Designing a minibinder against a Gemmatimonadota polyketide cyclase

The target was a polyketide cyclase from a Gemmatimonadota bacterium, possibly a single domain of it: MATVRHSDSIFIQRAVADVFAYMDDVRLEHEWQPNLRDAEQEPPGAAAVGTRRHYVTDFMGRPVKNSYEVKTYEPNQRVVLESMPDSTVTATNEILWASEGTGTRVTMSVEGKPKGVLRFVPGAVLETAFREQMKESLSLLKQRLESEA

The starting binder: NITGETEEERRQRGIRQVIYIFGLAARDVIEEQEEIKREGKDTPATRARFIRKIAAIIFVAPLFLLELLFP

Folding the sequences together gives this model.
């Protein structure tokens, strides 16, 4: 099964610090991640390299548990998350924030391979699912941040 | 569950997602093959890959739907 790679970006008319603070709060992540059932950060509070994030998401009607470890943590600039061994995918997620005028350009990237039963999903289907999920998430993120006071 | 969705609502959303994502994936595979043909790069090997990709999508979609329809 080939590696799925996808990257997408969006402009948000909010200061970088506001965008980062919203995106980095796992308690709020369900507001812009539509398939998220549960999210927990260990330890709670401010994130850092080594922080773990445990997610339960919907994948085509099925709950999927995936955990990530923060490998790079540069507030307002860059966060890299790597899947932990018990996840259903081997994946690396990268988020970049950059000032663009008075707003922020957010770039999200994923590179991953399915594990276990997900290896039976056709690669075209997995790629489409990742792309559409990322597109929807970025759209909701923009909507949420630009509608807040 | 932080979304407040019932199990039936999640199941119905899952069915819609299967139909949407598998349909879109098939469309993308078809467009990829049409692009190959337009660029004059079509060979027996590219056609074989296309057939395999489409067949995989068609074969797997019912398996996903059956589980959601008959839990």
């Amino acid at each position: 099964m080939a590696t799925v790679r996808h990257s997408d970006s969006i402009f948000i008319q909010r200061a970088v610090a506001d965008v980062f603070a919203y995106m980095d709060d796992v308690r709020l992540e369900h507001e812009w991640q539509p398939n998220l059932r549960d999210a927990e950060q260990e330890p709670p509070g401010a994130a850092a390299v080594g922080t773990r994030r445990h997610y339960v998401t919907d994948f085509m009607g099925r709950p999927v548990k995936n955990s990530y470890e923060v490998k790079t943590y540069e507030p307002n600039q860059r966060v890299v998350l790597e899947s932990m061994p018990d996840s259903t995918v081997t994946a690396t997620n990268e988020i970049l924030w950059a000032s663009e005028g008075t707003g922020t350009r957010v770039t999200m990237s994923v590179e991953g391979k399915p594990k276990g039963v997900l290896r039976f999903v056709p690669g075209a289907v997995l790629e489409t699912a990742f792309r559409e999920q990322m597109k929807e998430s970025l759209s909701l993120l923009k909507q949420r941040l630009e509608s807040e006071a | 569950n932080i979304t407040g969705e019932t199990e039936e609502e999640r199941r119905q959303r899952g069915i819609r997602q299967v139909i949407y994502i598998f349909g879109l994936a098939a469309r993308d595979v078809i467009e990829e093959q049409e692009e190959i043909k337009r660029e004059g790069k079509d060979t027996p090997a590219t056609r074989a890959r296309f057939i395999r990709k489409i067949a995989a999508i068609i074969f797997v979609a019912p398996l996903f739907l059956l589980e959601l329809l008959f839990p």

All structures and binding effects described here were computed, so however plausible, they remain predictions without measurement behind them.

Round 1. Tyr20Arg replaced a tyrosine on the binder's first helix that lay against the target's Glu132 and hydrogen-bonded to it. What it did, basically, was leave predicted binding as it was. The arginine kept the packing and formed a salt bridge, apparently an even trade for the hydrogen bond. The starting binder remained the working design.

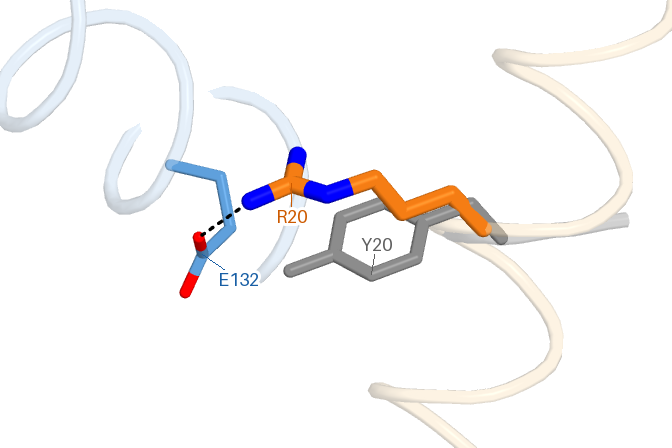
Tyr20Arg beside the target's Glu132, with the old side chain gray, the new one orange and target residues blue. Throughout, dashed lines are the polar contacts of just the one model drawn; the text follows the consensus of the predictions, so the two can differ.

Round 2. In Arg10Glu + Val60Ile, the binder's Arg10 had leaned on the target's Arg37 despite their like charges, and its Val60 on the target's Pro122. The variant was predicted to lower affinity and was dropped. Ile60 still met Pro122, but Glu10 only grazed Arg37. Lost packing may have outweighed the friendlier charge, though either replacement could have been responsible.

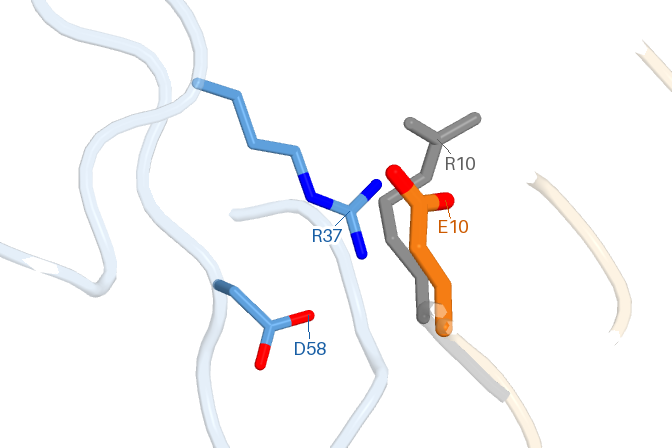
Arg10Glu with the target's Arg37 and Asp58.

Round 3. Glu31Arg reversed the charge at a first-helix position with no lasting target contact. With it, the modelled binder gripped the target about the same. The arginine found no partner either, which probably explains the indifference, and it was not kept.

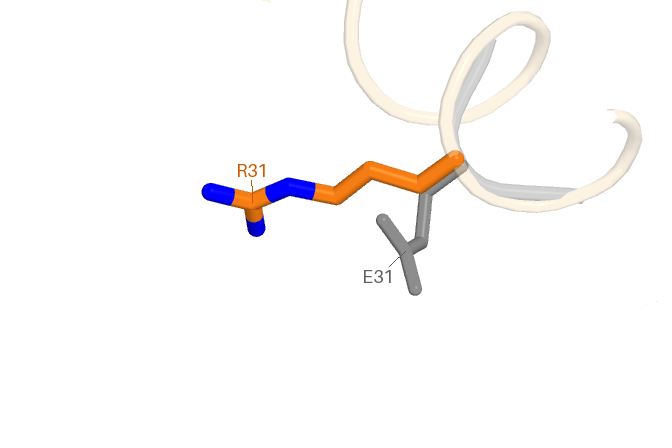
Glu31Arg, with no target residue near enough to draw.

Round 4. Pro62Thr + Phe64Met changed the binder's second helix, where Pro62 had no steady contact and Phe64 rested on the target's Met60, Arg62 and Val121. With both made, binding was expected to be better, and this became the working design. Thr62 stayed out of contact and Met64 held only Met60, but the binder's Gln17 now packed against Met60 too, and Ile57 took over from Ala56 at the target's Pro122. Removing a helical proline or fitting a more flexible side chain may have let the helices settle.

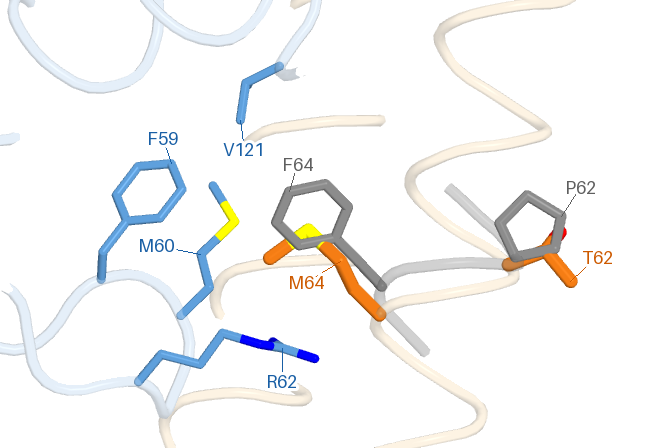
Pro62Thr + Phe64Met near the target's Phe59, Met60, Arg62 and Val121.

Round 5. Ala25Val + Leu68Val altered an alanine sitting against the target's helical Ala124 and Val125, and a leucine brushing its Met60, Gly61 and Arg62. This interface was predicted to bind far worse, and the pair was discarded. Val25 reached the target's Thr128 as well, while Val68 only skimmed Met60. I suspect crowding between the helices at position 25, but the shortened residue 68 could also have mattered.

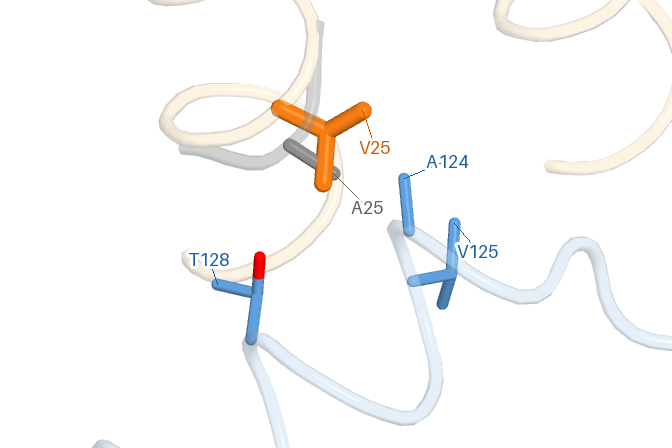
Ala25Val against the target's Ala124, Val125 and Thr128.

Round 6. Ile21Val + Ile57Thr + Glu67Val involved three contacts with the target: Ile21 lay among Met60, Thr128, Ala129 and Glu132, Ile57 rested on Pro122, and Glu67 formed a salt bridge with Arg62. Computed affinity moved sharply downward, so none was kept. Val21 no longer reached Glu132, Thr57 made only glancing contact, and the salt bridge was gone. Nonpolar packing and charge pairing were lost together, leaving their shares unknown.

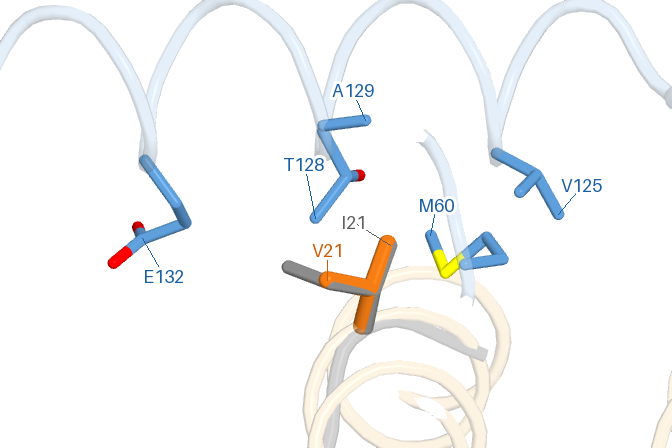
Ile21Val among the target's Met60, Val125, Thr128, Ala129 and Glu132.

Round 7. Phe22Tyr added a hydroxyl to a binder ring that contacted the target's Met60 and Val125. Its effect was to reduce predicted binding, and it was set aside. The tyrosine had the same partners, so the contacts gave no explanation; perhaps the longer side chain fitted poorly between these nonpolar groups.

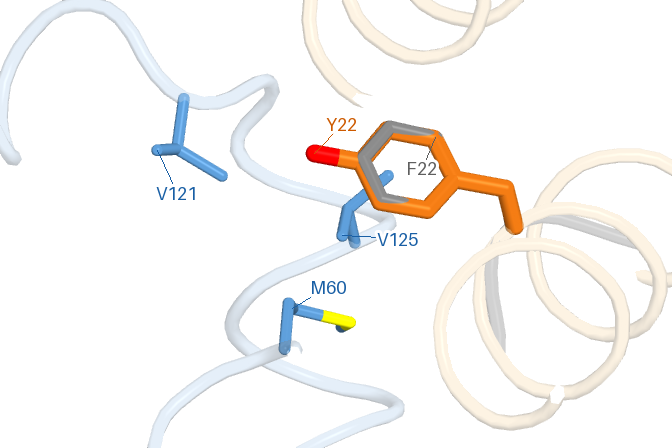
Phe22Tyr with the target's Met60, Val121 and Val125.

Round 8. Phe22His put a smaller, more polar ring in that same spot between the target's Met60 and Val125. The prediction classed it as affinity-enhancing, and it joined the working design. His22 kept both partners, while the binder's Ile57 gained the target's Val125 and Leu68 settled onto Gly61, although Gln17 lost its hydrogen bond to the Met60 backbone. Taken with the tyrosine result, this suggested that a compact ring let the second helix pack closer.

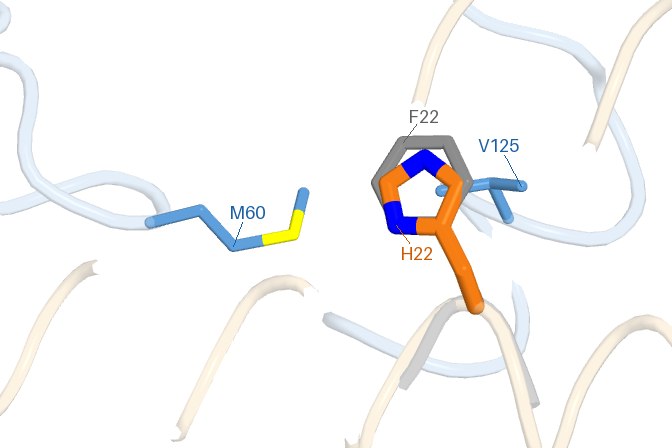
Phe22His between the target's Met60 and Val125.

Round 9. Gly14Thr + Val60Leu enlarged a binder glycine that just skirted the target's Met60 and Gly61, and the valine on its Pro122. The binder was now predicted to grip worse, and neither replacement was retained. Thr14 packed against the target's Met60 and Leu60 added Val121, but the binder's Ile2 came away from the target's Leu36 and Arg37, losing a backbone hydrogen bond. The added bulk may have displaced the N-terminal loop.

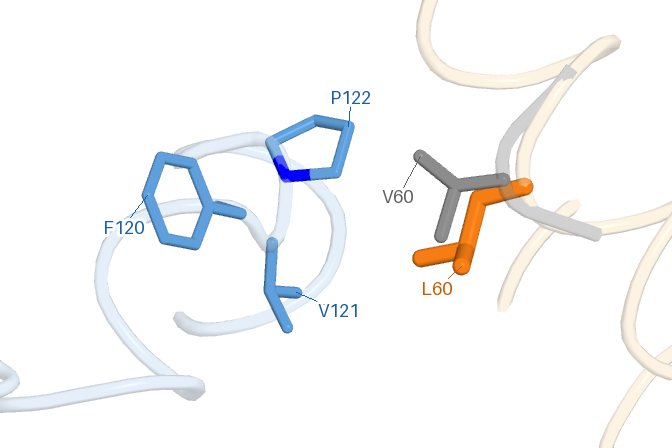
Val60Leu near the target's Phe120, Val121 and Pro122.

Round 10. Asn1Asp + Ala25Pro changed the binder's first residue, loosely touching the target's Arg37, and the alanine facing its Ala124 and Val125. Binding was expected to be poorer, so the working design stood. Asp1 remained peripheral, Pro25 added the target's Thr128, and the binder's Asp28 lost its salt bridge to Arg131. A proline distorting the first helix would account for that, though it was not tested alone.

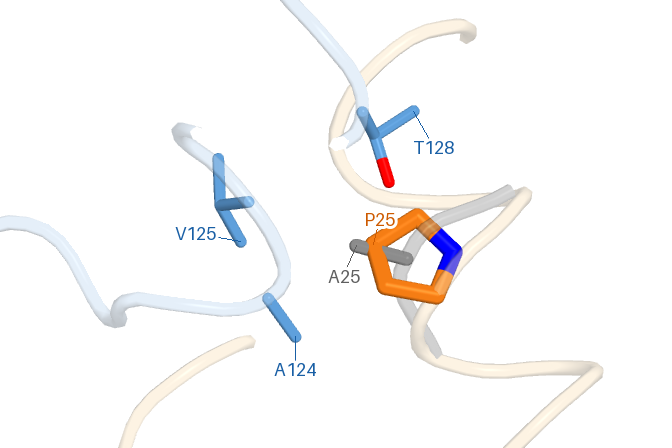
Ala25Pro against the target's Ala124, Val125 and Thr128.

Round 11. Tyr20Arg was tried again on the current working design, where the tyrosine still packed against and hydrogen-bonded to the target's Glu132. The modelled interface bound no differently, and tyrosine stayed. Arginine again made a salt bridge, this time without the packing, suggesting that either kind of polar partner served Glu132.

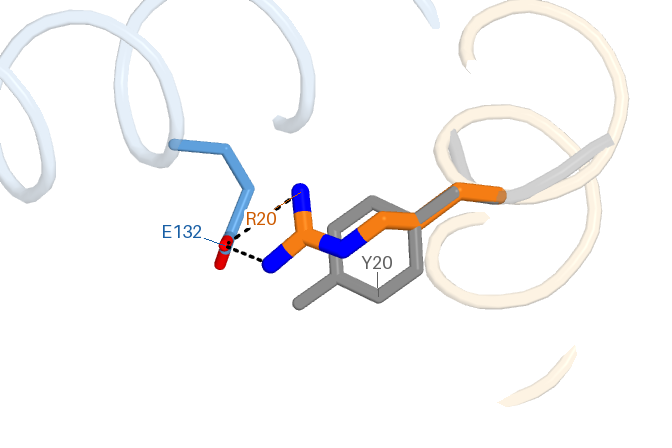
Tyr20Arg with the target's Glu132.

Round 12. Val18Gln + Asp28Gln replaced the binder's valine on the target's Met60 and the aspartate paired with its Arg131. Predicted affinity fell steeply, and both were dropped. Gln18 still met Met60 and hydrogen-bonded to its backbone, and Gln28 hydrogen-bonded to Thr128 and Arg131, while the binder's Gln17 stopped packing on Met60. The new bonds seemingly could not make up for a lost charge pair and a more polar setting around the methionine.

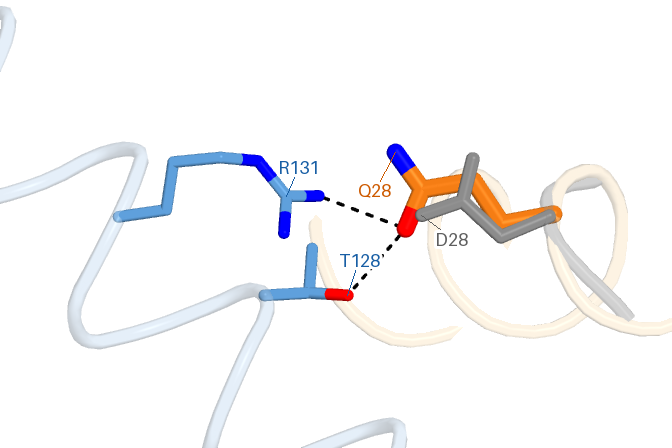
Asp28Gln with the target's Thr128 and Arg131.

Round 13. In His22Gln + Leu24Val, the histidine had touched the target's Met60 and Val125, and the leucine its Thr128 and Glu132. Together they cut predicted binding severely and were not kept. Gln22 retained both partners, but Val24 reached only Thr128, and the binder's Gln17 again slipped off Met60. Losing the flat ring, the leucine's reach, or both probably loosened the fit.

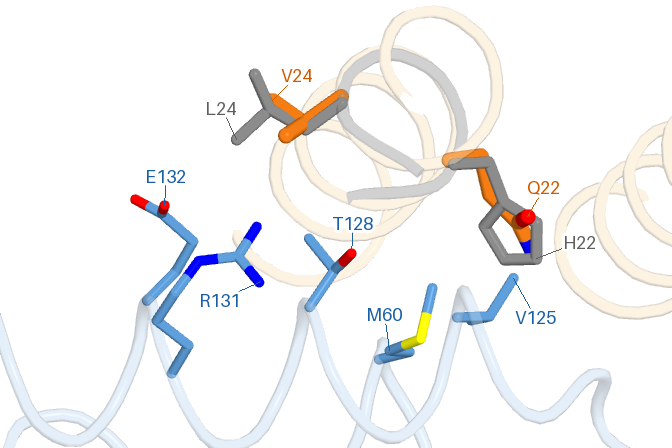
His22Gln + Leu24Val with the target's Met60, Val125, Thr128, Arg131 and Glu132.

Round 14. Glu5Leu + Lys37Ile + Lys53Arg replaced a binder loop glutamate lying near the target's like-charged Asp58, and two lysines without steady contacts. The variant was computed to enhance affinity and became the working design. Leu5 and Ile37 had no stable target partner, and Arg53 just reached Ala124. The N-terminal loop shifted: Ile2 traded the target's His30, Asp38 and a backbone bond to Arg37 for Asn35 and Asp58, and Thr3 met Arg37. Relief of charge repulsion was a plausible cause, but no replacement was isolated.

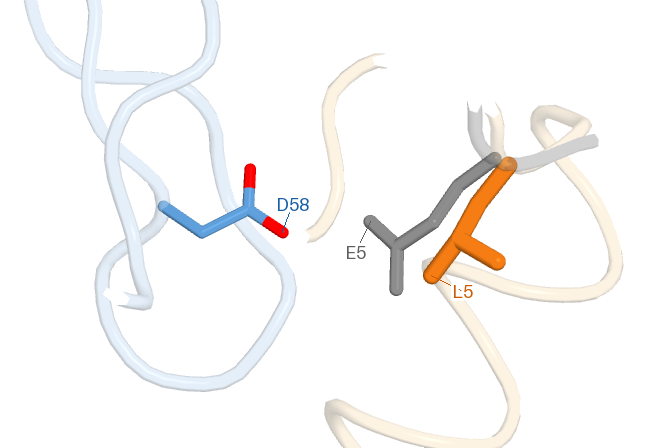
Glu5Leu near the target's Asp58.

Round 15. Ile21Val + Ala25Leu + Glu67Ala returned to the isoleucine bridging the target's Met60 and its Thr128–Glu132 stretch, the alanine on Ala124 and Val125, and the glutamate paired with Arg62. The modelled binder gripped far less well, and the set was abandoned. Val21 exchanged Glu132 for Val125, Leu25 added Thr128, and Ala67 offered Arg62 only a backbone hydrogen bond. This repeated two losses from round 6, with possible crowding at position 25 besides.

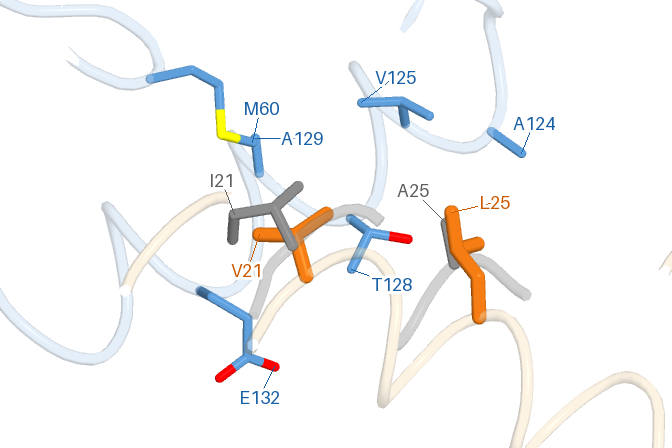
Ile21Val + Ala25Leu with the target's Met60, Ala124, Val125, Thr128, Ala129 and Glu132.

Round 16. Ala25Leu + Leu68Thr paired the alanine on the target's Ala124 and Val125 with the leucine now resting on its Gly61. Binding was expected to be much poorer, and the working design was unchanged. Leu25 gained no partners, Thr68 scarcely touched the target's Met60, and the binder's His22 lost Met60. A large residue at 25 may have wedged the helices apart, though, as in round 5, position 68 was shortened too.

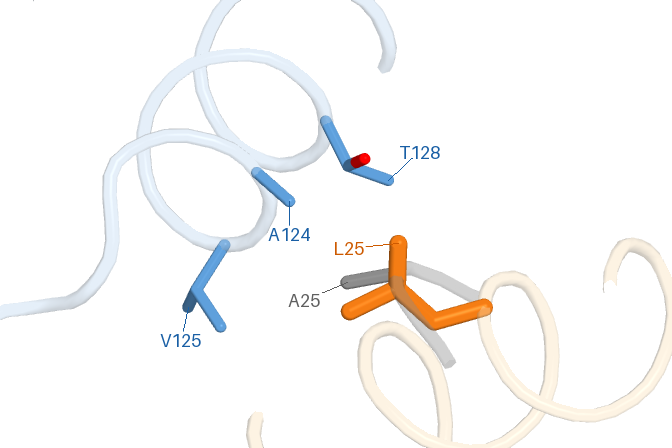
Ala25Leu against the target's Ala124, Val125 and Thr128.

Round 17. Phe59Tyr changed a ring on the binder's second helix that had no persistent target contact. The predicted interface bound much as before. The tyrosine also stayed clear, presumably leaving its hydroxyl nothing to contribute, and it was not adopted.

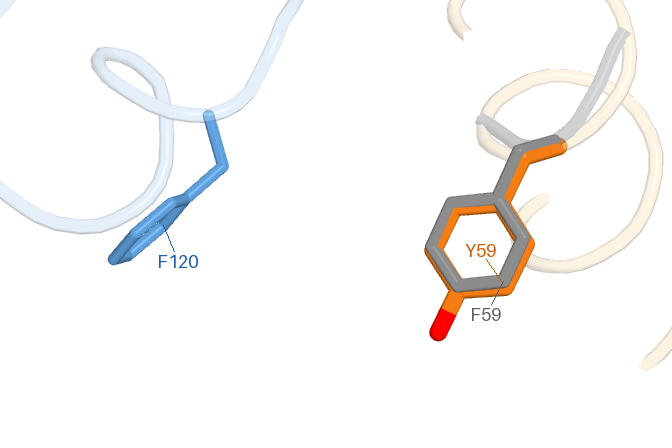
Phe59Tyr near the target's Phe120.

Round 18. Val60Met lengthened the binder residue lying on the target's Pro122. Computed affinity did not appreciably move, so valine stayed. The methionine reached the target's Phe120 as well, but that extra contact apparently brought no net benefit.

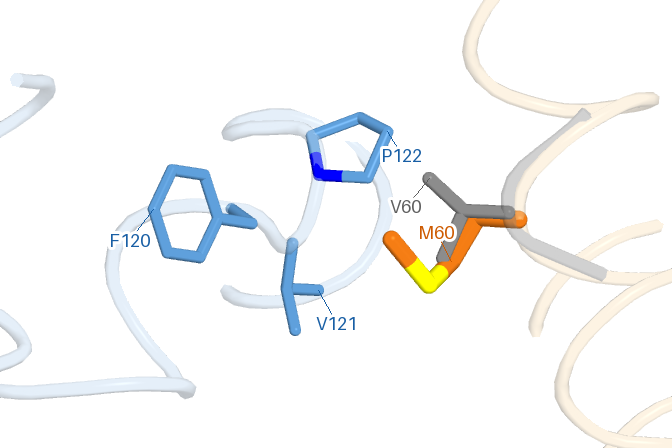
Val60Met with the target's Phe120, Val121 and Pro122.

The best design was the one from round 14, carrying Glu5Leu + Phe22His + Lys37Ile + Lys53Arg + Pro62Thr + Phe64Met. It was predicted to bind far better than the start, with a confidently modelled interface: NITGLTEEERRQRGIRQVIYIHGLAARDVIEEQEEIIREGKDTPATRARFIRRIAAIIFVATLMLLELLFP

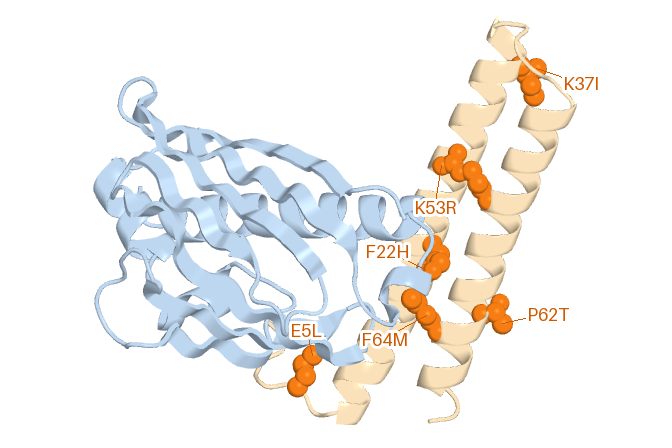
The final complex, with the target pale blue, the binder pale orange and side chains differing from the start as orange spheres.

The predictions favored close packing around the target's Met60 loop and its helix from Ala124 to Glu132. On the binder, that meant nonpolar Val18, Ile21 and Leu24, a compact histidine ring at 22 rather than phenylalanine or tyrosine, and a small Ala25. Ile57 and Val60 covered the target's Pro122, while Met64 and Leu68 lay on its Met60 and Gly61. Around this patch, the favored design paired Asp28 and Glu67 with the target's Arg131 and Arg62, gave its Glu132 a tyrosine (arginine did about as well), hydrogen-bonded Arg13 and Gln17 to its Asn35, and had no acid at position 5 near its Asp58.

The predictions disfavored enlarging binder residue 25, shortening 21, 24 or 68, and giving up the Asp28 or Glu67 salt bridge, although each of these was tried only alongside other replacements. Extra contacts alone were no guarantee of better predicted binding.